# Antibody Fv variants against a cupin domain-containing protein

The target was a cupin domain-containing protein, possibly a single domain of it: MPIIRLYTGDDGQSHIEELDLESHPELAALQSTTGIVFRRVEPGYFSDWHCAPRRQFVITLEGEVEIGLGDGTVHRFGPGHATLAEDLTGQGHTTRAVGDRPRLTATVPLDG

The starting design was this antibody Fv: VH: EVQLVQSGAEVKKPGESLKISCKGSGYTFTDYWIGWVRQMPGKGLEWMGIIHAGESVIRYSPSFQGQVTISADKSITTAYLQWSSLKASDTAMYYCARSIGKSDVFEFGLWGQGTLVTVSS VL: DIVMTQTPLSSPVTLGQPASISCRSSQSLFQFEYGELLSWLQQRPGQPPRLLIYEASNRASGVPDRFSGSGAGTDFTLKISRVEAEDVGVYYCMQYANTTPTFGGGTKVEIK

Computed backbone of the complex, before any changes:
């Protein structure tokens, strides 16, 4: 599924869970948001360990990202992918813009 | 109305324990983050830690880890800040604050009135 | 920890004139998916802090439009376009870009 959930497990580490619409019908229901913002960064941008400061969807429109987790794994996502960022506590994750093209995203903060 | 109401001022001696409270009302207490902020006399603000009232997830500032205990009691919609053994350097105003929304953590849009703690021999 | 440096320490201002407060961080507060993770708080004499600005430039609910925030990376500014008597107090910046929020030392705004 092109939709993942990034969340904090009981171990204090960020984990990735794939979301599908059949097992997660809340994704198909209207959700309240505070707005939408588009952002663009060049390849090589790196954000060291951090938690999500709020719950939001991040939709990749162009370019690619690598998400680094505390278990040492690295997960790569490109256009057509969406992340529900919910790892509000714990060690968090790292973020790196990768590939040859600038990363363009739509960020949709949730209002509840 | 939506508000945070803190317990009254405290005058204590070094070595005594203390538990101060922050009661949330007018909203669903278990949906929000509550943070604690210290302001020593004549000084600025220091973040102490934060709790999600519903999930009982707690995060402390490194400077306060092991120095205080943050907790919540859902049944009376109250968050707590607690010391097992007060020091004179704990003399300060203590604020609780709630996030603006359910989804954000550190955007503190609602504040309690403060609890003045005075620790002197 | 990210160190936040505010200038000036004190800003005496004539009523109706602008005030400008600077906040500098020891490292970038930009998180690509989340924006510029800096808030401005106001503390009137004898009162608790009040949120004015979040994400560097977003006015909190009920905050007059004479307050505006700007900046990016490591340099941020709070402006009051026309200072009123009720604006007397201490103003703090706060970063929340990493796992430990930190505050600037404060800027006192007073009427001269």
């Amino acid at each position: 599924m092109p939709i993942i959930r990034l969340y904090t497990g009981d171990d204090g580490q960020s984990h990735i869970e794939e979301l599908d619409l059949e097992s997660h019908p809340e994704l198909a229901a209207l959700q309240s948001t505070t707005g939408i913002v588009f952002r663009r960064v060049e390849p090589g941008y790196f954000s060291d360990w951090h938690c999500a400061p709020r719950r939001q969807f991040v939709i990749t429109l162009e370019g690619e990202v690598e998400i680094g987790l505390g278990d040492g794994t690295v997960h790569r996502f490109g256009p057509g992918h969406a992340t529900l960022a919910e790892d509000l506590t714990g060690q968090g994750h790292t973020t790196r813009a990768v590939g040859d093209r600038p990363r363009l995203t739509a960020t949709v903060p949730l209002d509840g | 109305e939506v508000q945070l109401v803190q317990s009254g001022a405290e005058v204590k001696k070094p070595g005594e324990s203390l538990k101060i409270s922050c009661k949330g009302s007018g909203y669903t207490f278990t949906d929000y983050w509550i943070g604690w902020v210290r302001q020593m006399p004549g000084k600025g603000l220091e973040w102490m830690g934060i709790i999600h009232a519903g999930e009982s997830v707690i995060r402390y500032s490194p400077s306060f880890q092991g120095q205080v205990t943050i907790s919540a009691d859902k049944s009376i919609t109250t968050a707590y800040l607690q010391w097992s053994s007060l020091k004179a350097s704990d003399t300060a105003m203590y604020y609780c604050a709630r996030s603006i929304g359910k989804s954000d953590v550190f955007e503190f849009g609602l504040w309690g009135q403060g609890t003045l703690v005075t620790v002197s021999s | 920890d990210i160190v936040m440096t505010q200038t000036p320490l004190s800003s005496p201002v004539t009523l109706g004139q602008p005030a400008s407060i600077s906040c500098r961080s020891s490292q970038s507060l930009f998180q690509f998916e989340y924006g510029e993770l800096l808030s401005w708080l106001q503390q009137r004499p004898g009162q608790p802090p009040r949120l004015l600005i979040y994400e560097a430039s977003n006015r909190a609910s009920g905050v007059p439009d004479r307050f505006s925030g700007s900046g990016a990376g490591t340099d941020f500014t709070l402006k009051i376009s026309r200072v009123e008597a009720e604006d007397v107090g201490v103003y703090y910046c706060m970063q929340y870009a990493n796992t430990t929020p930190t505050f600037g030392g404060g800027t006192k705004v007073e009427i001269k």

All structures and outcomes below were computed rather than measured. Residues are numbered sequentially along each chain, without an antibody numbering scheme.

CDR-L1 supplied much of the starting interface. Light-chain F30 and F32 lay against target R39, V41 and Y45. Light-chain E33 formed a salt bridge with target R103, while light-chain Y34 rested on target A52, P53 and Q56. In CDR-L2, E55 paired with target R54. Heavy-chain S103 and V105 made backbone hydrogen bonds to target R55 and P53, and heavy-chain W33 covered target L88 and T89.

## 1. Light-chain Y34→S

For Y34→S in CDR-L1, predicted binding was sharply up. Serine kept the contact with target P53 and hydrogen-bonded to target Q56, and its backbone bonded to target R39 where the tyrosine's had bonded to R54. Heavy-chain E107 gained a salt bridge with target R54, although some neighbouring CDR-L1 contacts lapsed. A small polar side chain probably let the loop settle better beside Q56. This mutant became the parent sequence.

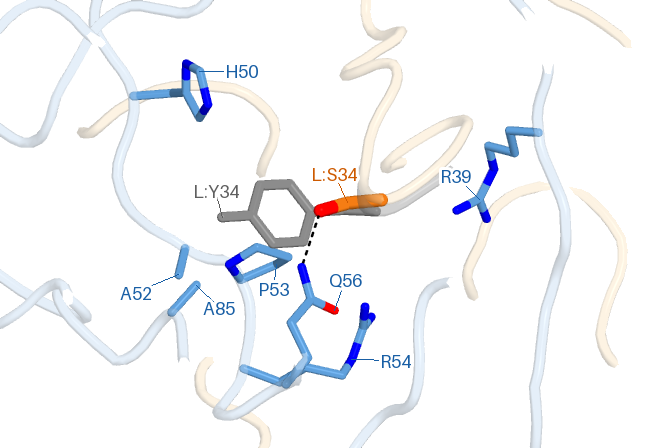
Light-chain Y34→S, with the old side chain in gray, the new one in orange, and target residues including R39, P53 and Q56 in blue. Each close-up shows one of several predicted models, with close polar atoms joined by dashes; a bond that most other predictions lack is treated as absent in the text.

## 2. Light-chain S34→K

The S34→K mutant was predicted to be a far weaker binder than the parent sequence. It could not be placed reliably on the target, so its contacts were unknown. A long, positive side chain may fit poorly near target R39 and R54. Serine stayed.

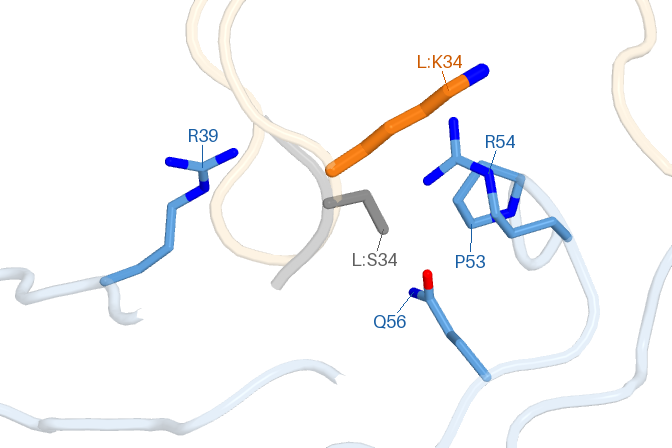
Light-chain S34→K with target R39, P53, R54 and Q56.

## 3. Light-chain F32→S and A97→Q

With F32→S in CDR-L1 and A97→Q in CDR-L3, the binder outperformed the parent sequence in the prediction. Serine gave up the ring's contacts with target T95, R96 and R103, kept V41 and Y45, and made a backbone hydrogen bond to Y45. Glutamine, like alanine, only grazed the target around H50, while light-chain T99 gained contact with target C51. Neither substitution could be credited alone, and both were carried forward.

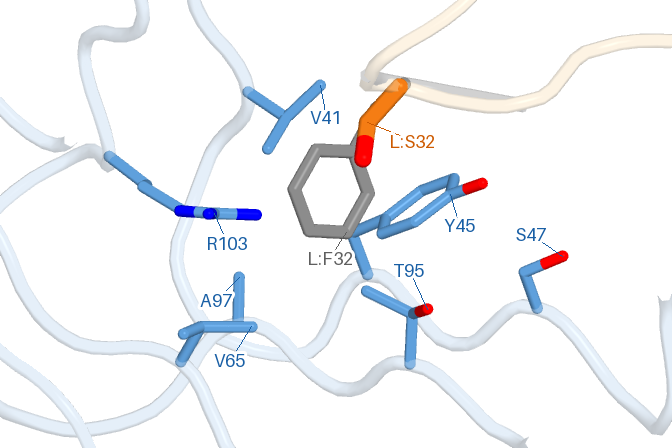
Light-chain F32→S with target V41, Y45, T95 and R103.

## 4. Heavy-chain V105→Y

With V105→Y in CDR-H3, modelled binding fell steeply. Tyrosine still touched target L88 and added a hydrogen bond to its backbone, but valine's backbone-to-backbone bond with target P53 was lost. The larger ring may have pushed the loop out of register. The parent sequence was kept.

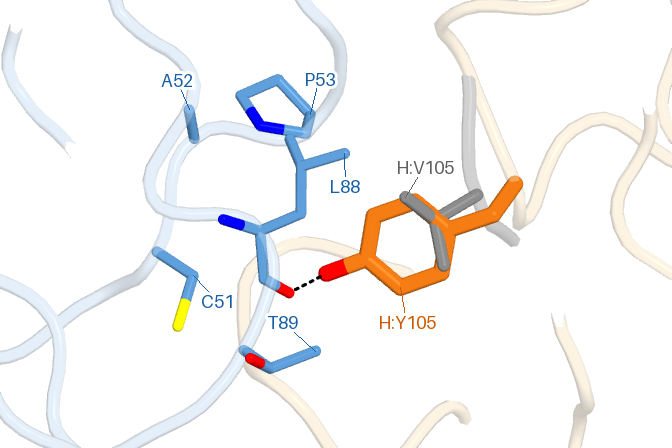
Heavy-chain V105→Y with target P53, L88 and T89.

## 5. Light-chain Q97→L and T100→P

For Q97→L and T100→P in CDR-L3, predicted binding was essentially flat. Leucine only brushed target H50, and neither residue at position 100 touched the target steadily. Light-chain F30 gained contact with target R39 and light-chain Q31 bonded to target H50, while light-chain T99 lost target C51. Both substituted positions seemed peripheral, and the pair was not adopted.

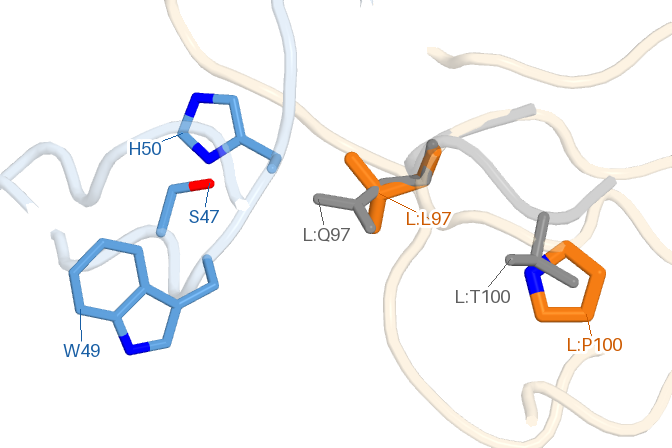
Light-chain Q97→L and T100→P with target S47, W49 and H50.

## 6. Light-chain S32→G

The S32→G mutant was computed to bind about as well as the parent sequence. Glycine lost serine's packing against target V41 and Y45 but kept the backbone hydrogen bond to Y45, suggesting that the main chain did the useful work here. Serine was retained.

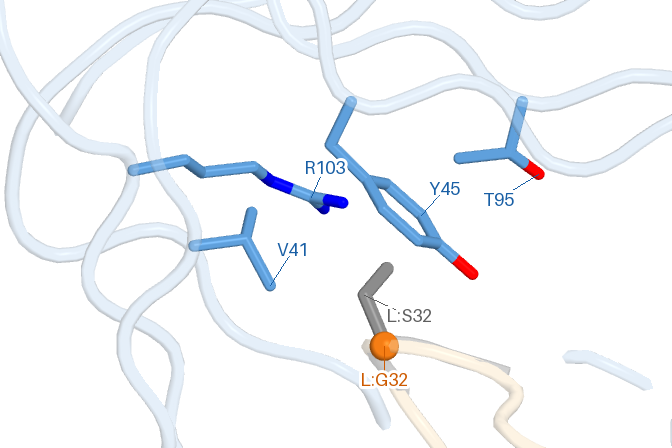
Light-chain S32→G with target V41 and Y45.

## 7. Light-chain S32→L and E33→R

With S32→L and E33→R, the binder was predicted to underperform the parent sequence by a wide margin. No dependable bound arrangement emerged. Glutamate had paired with target R103, so arginine plausibly turned attraction into repulsion, though the leucine may also have contributed. Both were dropped.

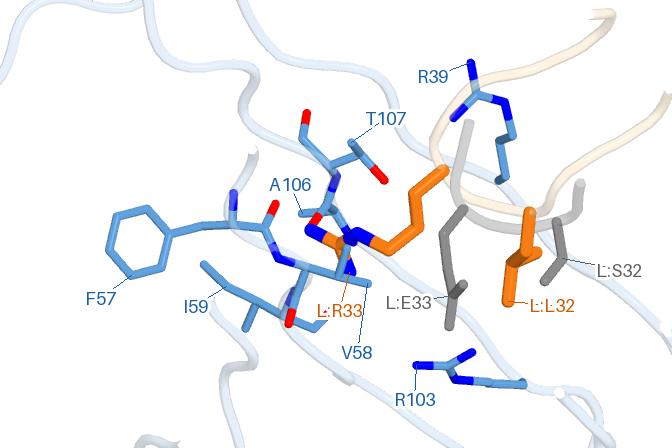
Light-chain E33→R and S32→L, laid onto the parent's pose, with target R39, V58, R103 and T107.

## 8. Light-chain T99→Y

With T99→Y in CDR-L3, predicted binding fell. Tyrosine lay against target C51 and T89 just as threonine had, so the contacts did not explain the loss. Threonine stayed.

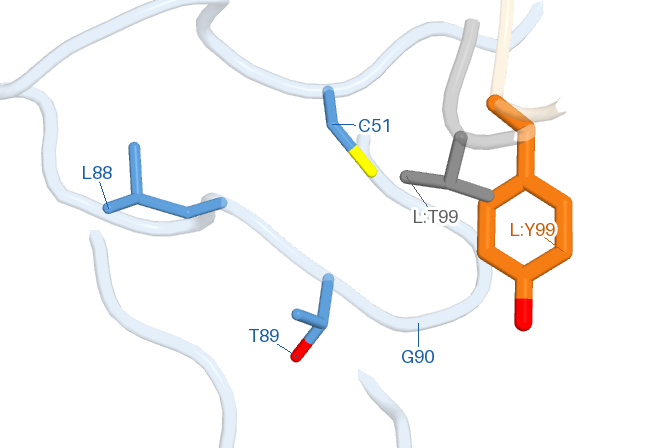
Light-chain T99→Y with target C51 and T89.

## 9. Light-chain F30→Y and E33→S

For F30→Y and E33→S in CDR-L1, computed binding was down. Tyrosine kept target V41 and Y45 and reached R39, but lost a backbone hydrogen bond to Y45. Serine made backbone bonds to target R39, Q56 and T107, yet could not form the salt bridge with R103. The missing charge was a likely cause, though it was not tested alone. Neither substitution was kept.

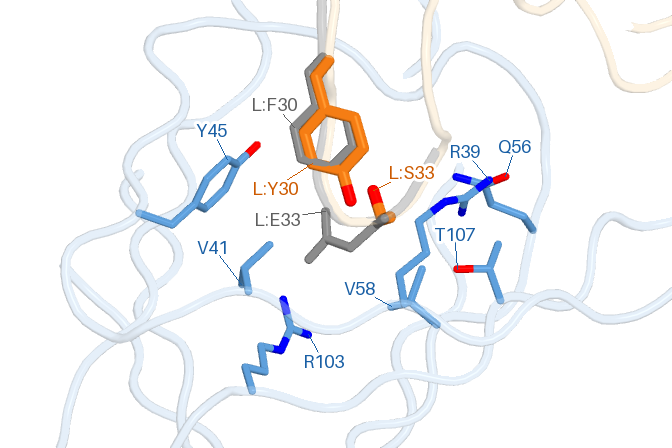
Light-chain E33→S and F30→Y with target R39, V41, Y45 and R103.

## 10. Heavy-chain W33→I and light-chain E55→Y

With W33→I in CDR-H1 and E55→Y in CDR-L2, the modelled binder underperformed the parent sequence. Isoleucine lost tryptophan's contact with target T89. Tyrosine touched and hydrogen-bonded to target R54, but that arginine lost its salt bridges to light-chain E55 and heavy-chain E107. Lost packing, lost charge pairing or both could have been responsible. The parent sequence stood.

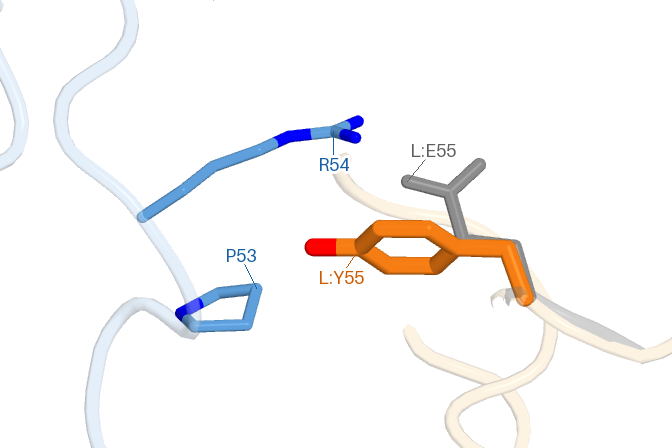
Light-chain E55→Y with target P53 and R54.

## 11. Light-chain Q31→L and E33→D

With Q31→L and E33→D in CDR-L1, predicted binding rose. Leucine stayed against target H50 without glutamine's hydrogen bond to the backbone of target C51. Aspartate preserved the salt bridge with target R103 and added a backbone bond to target Q56, while light-chain F30 gained contact with target R39. The shorter acid may have seated the loop more closely, but its share could not be separated from leucine's. Both entered the parent sequence.

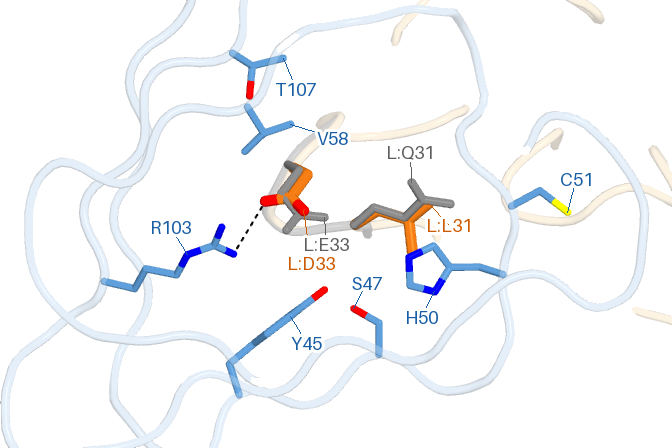
Light-chain E33→D and Q31→L with target H50, C51, V58 and R103.

## 12. Light-chain F30→R and D33→L

The mutant carrying F30→R and D33→L was predicted to bind far more weakly than the parent sequence. Its position on the target was uncertain. It removed both the ring lying on target R39, V41 and Y45 and the acid paired with R103, and the new positive charge may have been repelled by those arginines. It was set aside.

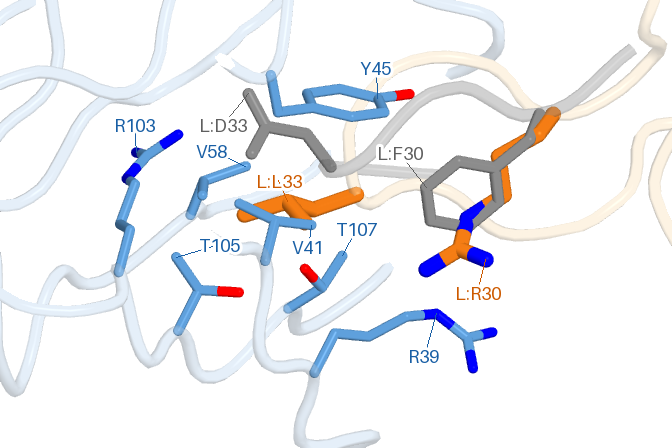
Light-chain D33→L and F30→R with target R39, V41, Y45 and R103.

## 13. Heavy-chain V57→Y and light-chain G35→D

With V57→Y in CDR-H2 and G35→D in CDR-L1, the binder fell far short of the parent sequence in the prediction. Valine had only skimmed target T89, and glycine target R39. The mutant gave no trustworthy complex, so contacts could not explain the result. Added bulk or the loss of glycine's backbone freedom were possible causes. Neither substitution was retained.

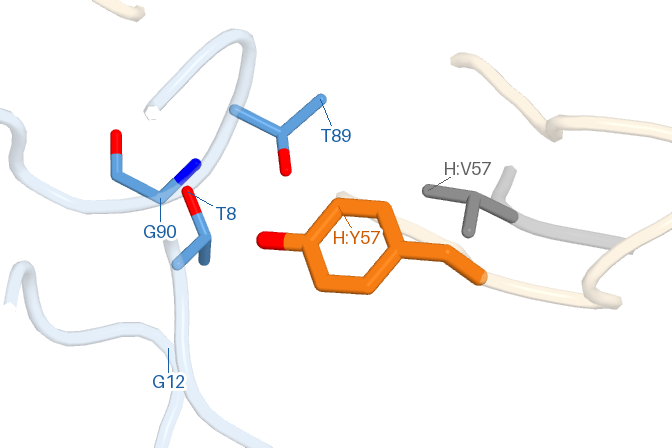
Heavy-chain V57→Y with target T89 and G90.

## 14. Light-chain L31→H and S34→Y

With L31→H and S34→Y, modelled binding fell. Histidine kept the contact with target H50 and added a hydrogen bond to it. Tyrosine spread over target A52, P53, R54 and Q56 but lacked serine's bonds to R39 and Q56, and light-chain D33 lost its backbone bond to target T107. Given mutant 1, tyrosine was the likelier cause. The parent sequence was unchanged.

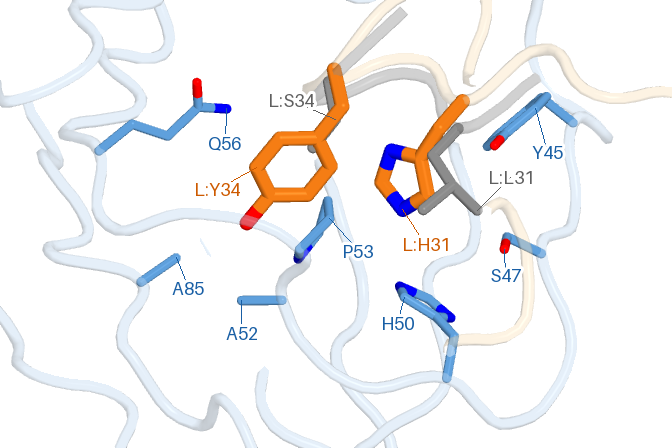
Light-chain S34→Y and L31→H with target H50, A52, P53 and Q56.

## 15. Heavy-chain V105→G and light-chain D33→M

For V105→G with D33→M, predicted binding was sharply down. Glycine held the backbone bond to target P53 but lost valine's contact with L88. Methionine moved toward target A52, P53 and H93, giving up the R103 salt bridge, the V58 contact and the backbone bond to R39. Either substitution could have mattered, and both were discarded.

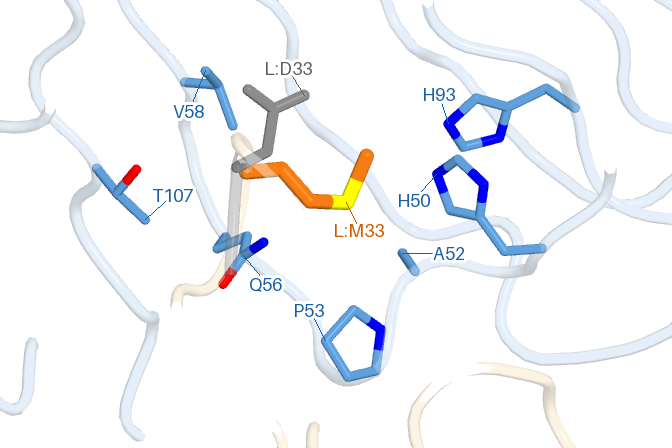
Light-chain D33→M with target A52, P53, V58 and H93.

## 16. Light-chain S34→F and L37→V

The mutant with S34→F and L37→V in CDR-L1 was computed to be a much weaker binder than the parent sequence. Valine touched target P53 as leucine had. Phenylalanine pressed against target A52, P53, Q56 and A85 without serine's hydrogen bonds, and light-chain D33 lost its backbone bond to target R39. This again suggested that bulk suited position 34 poorly, although valine could have contributed. Neither was adopted.

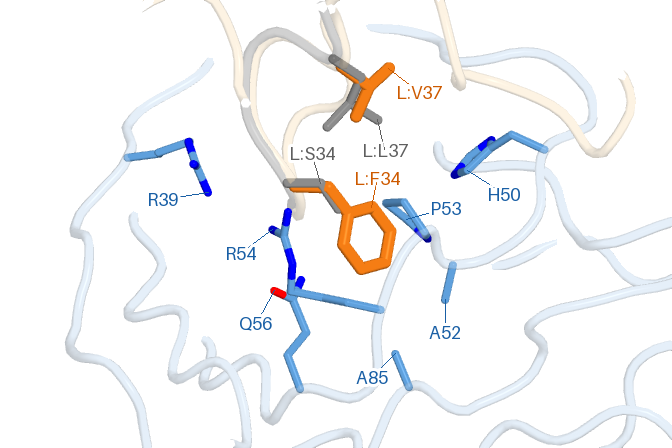
Light-chain S34→F and L37→V with target R39, P53, Q56 and A85.

## The final design and what the predictions favor

Mutant 11 was the best design overall: VH: EVQLVQSGAEVKKPGESLKISCKGSGYTFTDYWIGWVRQMPGKGLEWMGIIHAGESVIRYSPSFQGQVTISADKSITTAYLQWSSLKASDTAMYYCARSIGKSDVFEFGLWGQGTLVTVSS VL: DIVMTQTPLSSPVTLGQPASISCRSSQSLFLSDSGELLSWLQQRPGQPPRLLIYEASNRASGVPDRFSGSGAGTDFTLKISRVEAEDVGVYYCMQYQNTTPTFGGGTKVEIK

It carried light-chain Q31→L, F32→S, E33→D, Y34→S and A97→Q, with the heavy chain unchanged. Its interface was modelled with confidence, and its predicted binding was far better than that of the start.

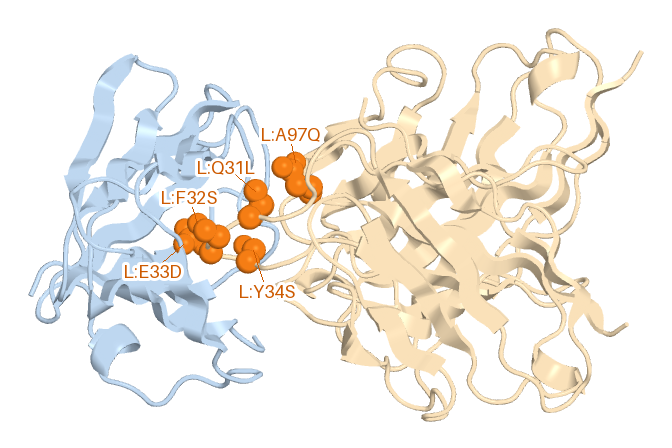
The whole final complex, with the target in pale blue, the binder in pale orange and side chains that differ from the start as orange spheres.

The predictions favor a CDR-L1 whose backbone hydrogen-bonds to target R39, Y45, Q56 and T107. The clearest preference is for a small polar residue, serine, at light-chain 34. An acid at light-chain 33, facing target R103, also appears important: every mutant without one did worse, although each carried a second substitution. The best design keeps phenylalanine at light-chain 30 against target V41 and Y45, with leucine at light-chain 31 against target H50. Serine or glycine suffices at light-chain 32.

Along the target's loops, the predictions favor valine at heavy-chain 105, which combines a backbone bond to P53 with packing against L88. They also support, less directly, keeping heavy-chain W33 over target T89, and the acids light-chain E55 and heavy-chain E107 beside target R54.

They disfavor aromatic residues or lysine at light-chain 34, added positive charge in CDR-L1, and tyrosine at heavy-chain 105 or light-chain 99. Even lightly contacting positions call for care, as heavy-chain V57→Y combined with light-chain G35→D was strongly disfavored.